Changing a nanobody against a CBS domain-containing protein

The target is a CBS domain-containing protein from a Deltaproteobacteria bacterium: MYQNLNSKTSPSSETSHEISLVIGPTEVADVMTGKVVTLSPHHSFNDAANLMNDRYFRHCVVVDNQSKVVGVISDRDILRALARNPNSRSKSLDQIMTPNPITVKRRTPIIDAVSKILAKRINCLPVVEDDGSVCGIVTSTDLLKSYQQVLELVQKQGR

The starting nanobody, numbered sequentially along its chain, is: QVQLQESGGGLVQAGGSLRLSCAASGRTISTANMGWFRQAPGKEREFVATIDGEDDYTYYTDSVKGRFTISRDNAKNTVYLQMNSLKPDDTAVYYCAANFNKDIFFISPSEYDYWGQGTQVTVSS

Structure prediction before any mutation:
């Protein structure tokens, strides 16, 4: 804290300097995308590309026959596969996906998710339950939207 | 507790049509992810069609696109598969499947928790 033993003058000026203590979303579950698309490693490039195009999302989670996360595929993975071979549409996802992705839990602190994204230069993290089953996805966009809400609150306070 | 019962299978000549029904009991399917899968002898179960529990978005395997239509009737707690322009390669046991997590969209059979017993579709040339 900040206050103020002294003869205190203006409590509001001290309060405005503590915007870093603003209470907002704290855990992955508070900001994650609740709708997730899953595919198997044996599904095709074409399945992933069609679903991304039809639904305007940029990531699918790849799960095994036990519903455990084994990969993630992004529109960047799609573009990279096409750049290497324009006929990649017949390839299975296990040939083009990012295998064994870093995952987080619903209760993972947002700061830890941000650190993982920044340190590994990745754009999303599958969110898993304790048994390894997928329950969501958190993306750089989700995190930026959350941060935008905090910035808007600060701006309204006039600084 | 949740039960799925397929009906409408049978023998049909190539070029013909069939409509499969999957009646659900024990739970409403109005927000369920529903899918149709098929299995020919000696082959693995393959995805045919799915309808998303949140917004009724439909997705089809390439070999049936334009010929098959999945739909849902919430009043009857039933999902349908209209199969037109049938080919001998469509011969299989057809299974209805459900998952009640509307927040995840699936096309893999391993993601579906509830399955019907199947109905045989045979397409003769």
């Amino acid at each position: 804290m900040y206050q103020n033993l002294n003869s205190k003058t203006s409590p509001s000026s001290e309060t405005s300097h503590e915007i870093s203590l603003v209470i907002g979303p704290t855990e992955v579950a508070d900001v994650m995308t609740g709708k997730v698309v899953t595919l198997s490693p044996h599904h095709s490039f074409n399945d992933a590309a069609n679903l991304m195009n039809d639904r305007y999302f940029r990531h699918c989670v790849v799960v095994d026959n036990q519903s455990k996360v084994v990969g993630v595929i992004s529109d960047r993975d799609i573009l990279r596969a096409l750049a290497r071979n324009p006929n990649s549409r017949s390839k299975s996802l296990d040939q083009i996906m990012t295998p064994n992705p870093i995952t987080v839990k619903r209760r993972t602190p947002i700061i830890d998710a941000v650190s993982k994204i920044l340190a590994k230069r990745i754009n999303c993290l599958p969110v898993v339950e304790d048994d390894g089953s997928v329950c969501g996805i958190v993306t750089s966009t989700d995190l930026l939207k959350s941060y935008q809400q905090v910035l808007e609150l600060v701006q309204k306070q006039g600084r | 507790q949740v039960q799925l019962q397929e009906s409408g299978g049978g023998l049909v000549q190539a070029g013909g049509s069939l409509r499969l029904s999957c009646a659900a009991s024990g739970r409403t399917i109005s927000t369920a992810n529903m899918g149709w899968f098929r299995q020919a002898p000696g082959k693995e179960r393959e995805f045919v069609a799915t309808i998303d529990g949140e917004d009724d978005y439909t997705y089809y395997t390439d070999s049936v696109k334009g010929r098959f239509t999945i739909s849902r009737d919430n009043a009857k707690n039933t999902v349908y598969l209209q199969m037109n322009s049938l080919k001998p390669d469509d011969t299989a046991v057809y299974y209805c499947a459900a998952n009640f997590n509307k927040d995840i969209f699936f096309i893999s059979p391993s993601e579906y928790d509830y399955w019907g017993q199947g109905t045989q579709v045979t397409v003769s040339s």

All structures and shifts in binding described here are computed predictions, not laboratory observations.

1. With D103->W + F105->Y, the binder is predicted to bind the target far less readily. In the parent sequence, the best design so far, these CDR3 residues pair with the target's backbone at V36 and T38, and F105 rests against target V37 and L51. The candidate has no reliable pose, so poor tolerance of the added bulk is only a guess.

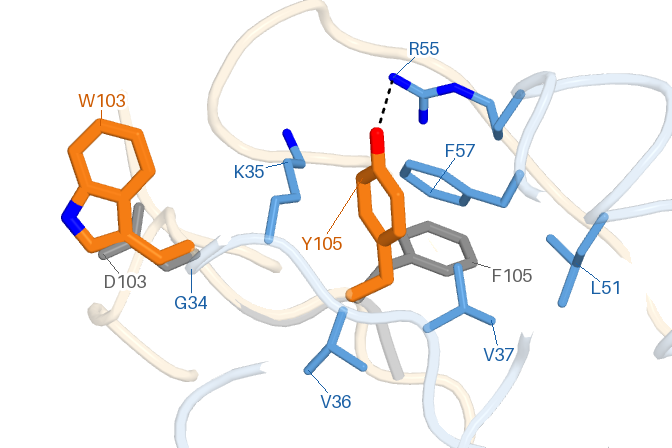
D103->W and F105->Y near target G34, V36, V37 and L51, with old side chains gray, new ones orange and target residues blue. These views use one predicted model apiece and draw its polar contacts as dashes; the text counts only contacts that most of the models share.

2. Summary for Y57->D + F105->I: a large predicted setback. In CDR2, Y57 lies against target L51, D54 and R55 and hydrogen-bonds to D54. No dependable complex emerges, but two aromatic rings are gone, and the new aspartate may repel target D54.

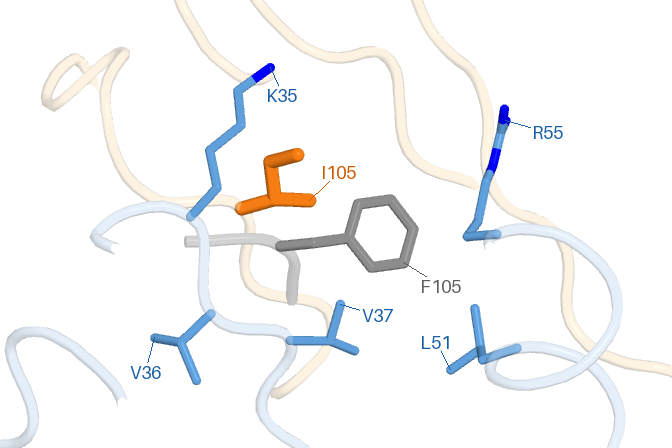
F105->I beside target V37, L51 and R55.

3. In silico, Y57->D + I104->W should sharply lower affinity. Binder I104 normally meets target V36 and V134, a nonpolar patch where tryptophan may be too large. The candidate cannot be placed with confidence, and losing Y57 could equally be responsible.

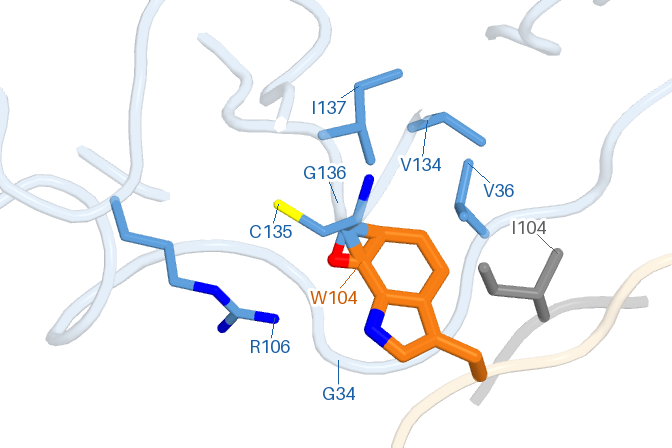
I104->W beside target V36, V134 and C135.

4. Carrying Y57->H + Y59->F, the binder is expected to attach far less firmly. Binder Y59 touches target N50 and L51 and hydrogen-bonds to D47. Both replacements keep a ring but lack the hydroxyl, which may matter on this partly acidic helix, although the new pose is too uncertain to tell.

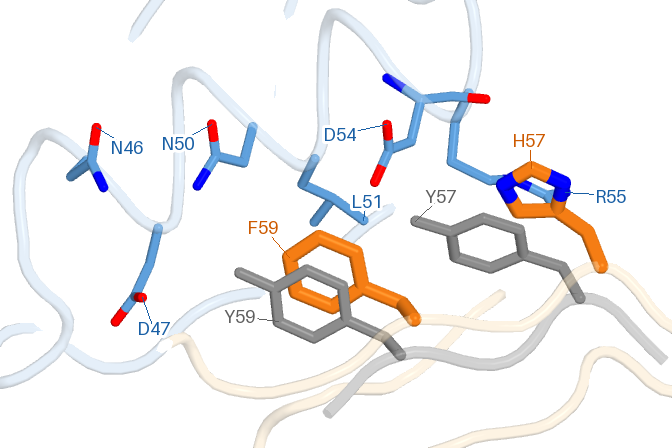
Y57->H and Y59->F near target D47, N50, L51 and D54.

5. Given F105->V + S110->N, the modelled binder engages the target much less readily. Valine may be too short to reach target V37 and L51, while asparagine enlarges a residue that sits against target N65. There is no trustworthy pose to test either idea.

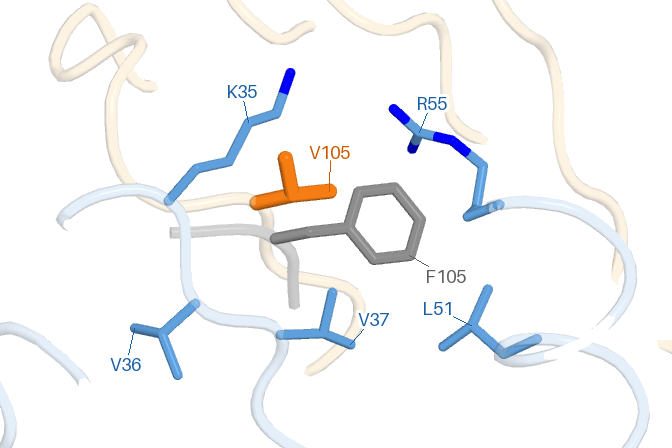
F105->V beside target V37 and L51.

6. For Y57->G + K102->Q, the prediction is a major setback. Glycine removes the side chain that meets the target helix. Binder K102 bonds to target K35 through backbone, which glutamine could in principle preserve, so the tyrosine seems the likelier loss, though the new contacts are unresolved.

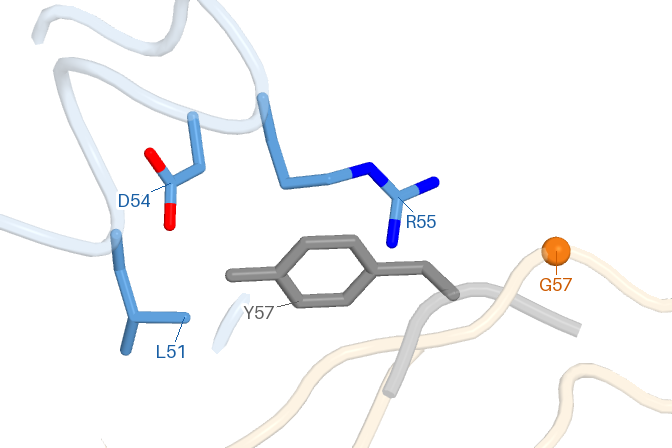
Y57->G beside target L51, D54 and R55.

7. By computation, D103->N + F106->G should greatly raise affinity. N103 keeps the backbone pairing with target V36 and adds contact with G34, while position 106 only grazes target T38 before and after. Binder S110 gains a backbone hydrogen bond to target S67, though F105 loses its packing against V37 and L51. Glycine may let the loop settle differently, but neither change is tested alone. This candidate becomes the parent sequence.

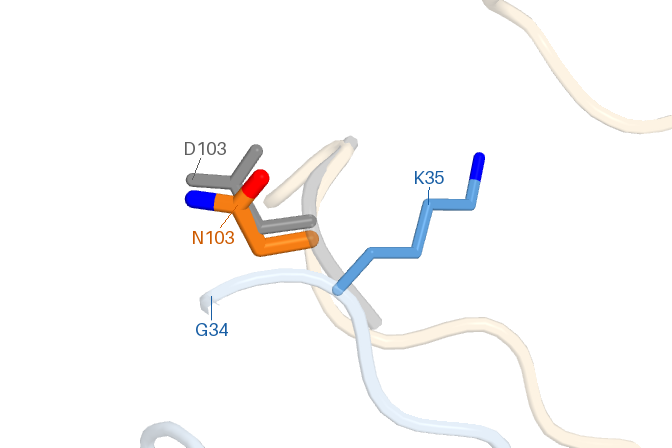
D103->N beside target G34 and K35.

8. Bearing Y57->H + I107->N, the binder is predicted to hold the target far less firmly. I107 nestles against target L39, H43 and D47, and a polar amide probably replaces that packing poorly. With Y57 also changed and no reliable pose, the cause stays open.

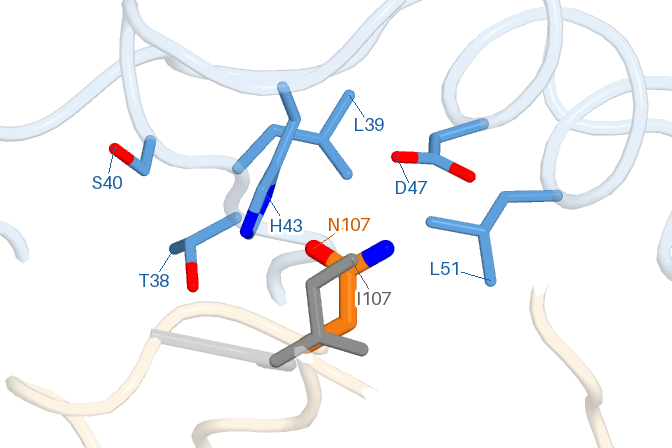
I107->N beside target L39, H43 and D47.

9. With E54->D + Y57->R, the binder is expected to bind much less readily. The shorter acid keeps its salt bridge to target K35. Arginine trades the tyrosine's contacts for a hydrogen bond to the backbone of target D54 and contact with target Y56. Binder D55 loses its salt bridge to target R55, and Y59 its hydrogen bond to target D47, suggesting a wider disturbance along the helix.

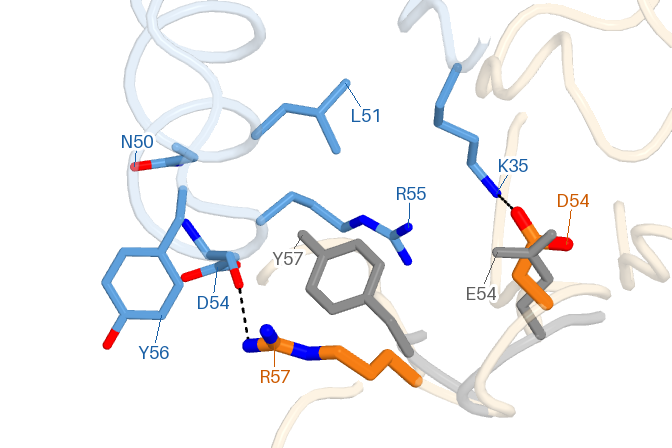
E54->D and Y57->R near target K35, D54, R55 and Y56.

10. Summary for F105->W + E111->T: a predicted improvement. Tryptophan keeps the backbone pairing and restores packing against target V37 and L51, plausibly because its larger ring reaches further. T111 hydrogen-bonds to target T38, whereas E111 bonded to S67. Binder I107 also gains backbone pairing with T38, although a few contacts elsewhere lapse. Both changes enter the parent sequence.

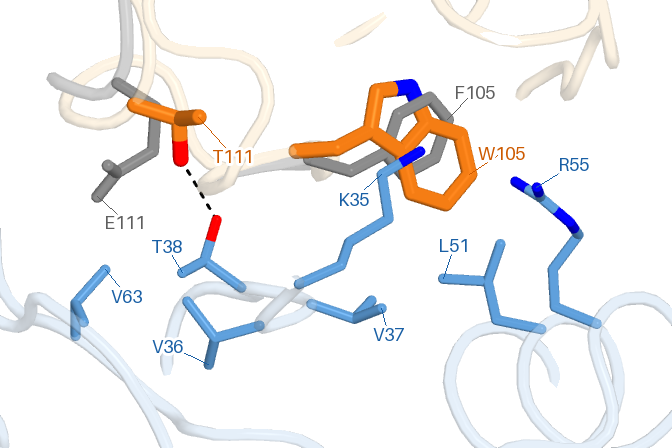
F105->W and E111->T near target V37, T38 and L51.

11. In silico, Y57->F + G106->F should lower affinity substantially. The first change removes the hydroxyl available to target D54, and the second returns a bulky ring to a position that scarcely meets the target. Either could hurt, and no credible pose separates them.

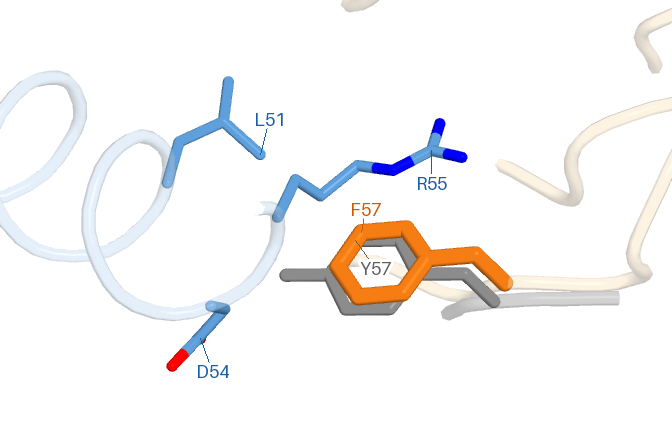
Y57->F beside target L51, D54 and R55.

12. Carrying P109->E + S110->G, the binder is expected to attach more firmly. Proline only brushes target S40, whereas glutamate lies against N65. Glycine gives up serine's contacts with target D64, N65 and S67 for a backbone hydrogen bond to S67. Binder I104, W105 and S108 add contacts with target C135, T38 and S40 respectively, perhaps because the loop is freer to adjust. The parent sequence takes both changes.

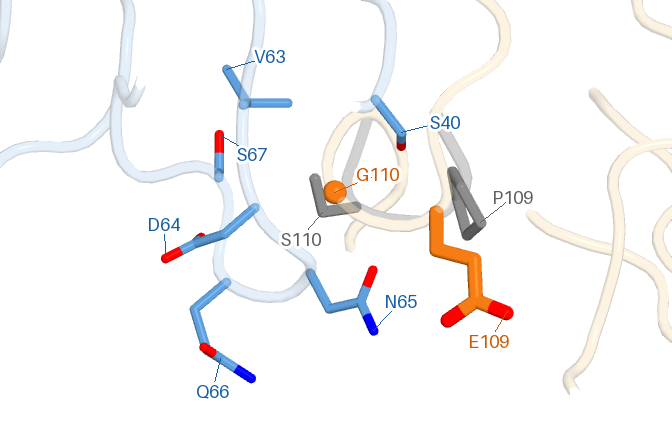
P109->E and S110->G near target S40, D64, N65 and S67.

13. Given D52->F + G110->E, the binder is predicted to bind far less readily. Binder D52 forms salt bridges with both target K35 and R55, while phenylalanine hardly reaches R55. E110 retains the backbone bond to target S67 and adds contact with N65, so the lost charge pairing is the more plausible cause.

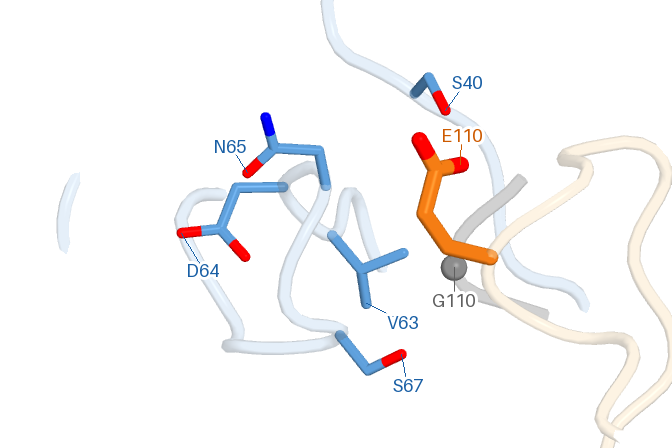
G110->E beside target N65 and S67.

14. For N103->D + G106->F, the computed result is a large setback. Both positions revert to their starting residues, yet their own contacts are unchanged and do not explain the drop. The effect may be indirect: binder G110 loses its bond to target S67, and binder D62 approaches the like-charged target D47.

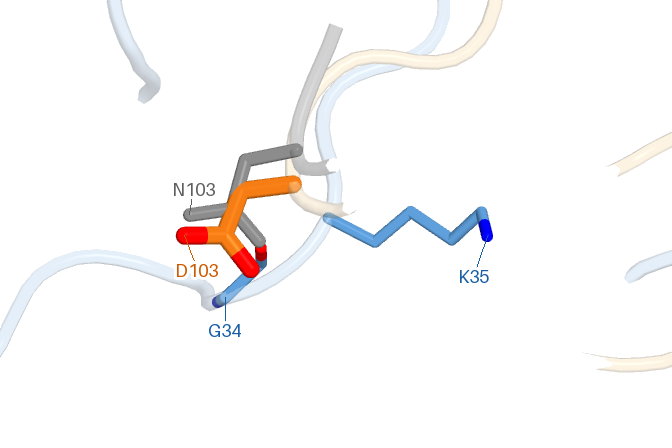
N103->D beside target G34 and K35.

15. As modelled, Y59->W + I107->K should greatly reduce affinity. Tryptophan packs more widely but forfeits the hydrogen bond to target D47. Lysine keeps isoleucine's contacts and adds a salt bridge to D47. Those gains may not repay the cost of crowding the site or partly burying a charge.

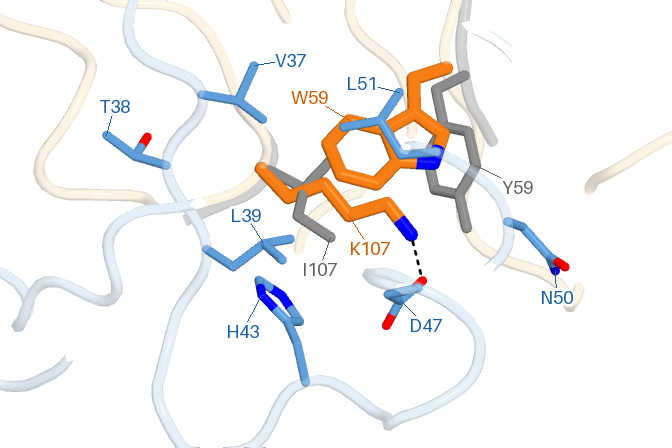
Y59->W and I107->K near target L39, H43, D47 and L51.

The best design overall is candidate 12, which carries D103->N + F105->W + F106->G + P109->E + S110->G + E111->T and is predicted to bind far better than the start, in a confidently modelled complex: QVQLQESGGGLVQAGGSLRLSCAASGRTISTANMGWFRQAPGKEREFVATIDGEDDYTYYTDSVKGRFTISRDNAKNTVYLQMNSLKPDDTAVYYCAANFNKNIWGISEGTYDYWGQGTQVTVSS

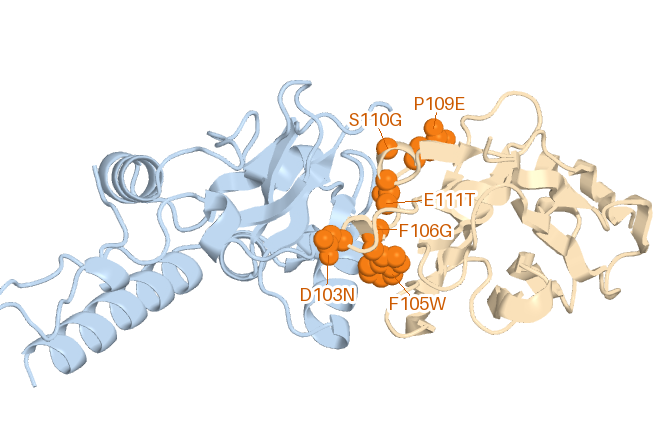
The final complex, with the target pale blue, the binder pale orange and side chains that differ from the start as orange spheres.

The predictions favor a CDR3 whose backbone pairs with the target strand at V36 and T38, using binder positions 103, 105 and 107. Nonpolar side chains flank that pairing: I104 against target V36, V134 and C135, W105 against V37 and L51, and I107 against L39 and H43. They also favor neutral N103 with G106, T111 alongside W105, and E109 with G110, each supported only as a pair.

In CDR2, the predictions favor keeping acids at binder positions 52, 54 and 55 opposite target K35 and R55, and tyrosines at 57 and 59, which both pack on the target helix and hydrogen-bond to its D54 and D47. Although every change comes with a partner, the pattern argues against replacing those tyrosines, removing the charge at 52, shrinking 105, restoring bulk at 106, or making 107 polar or charged.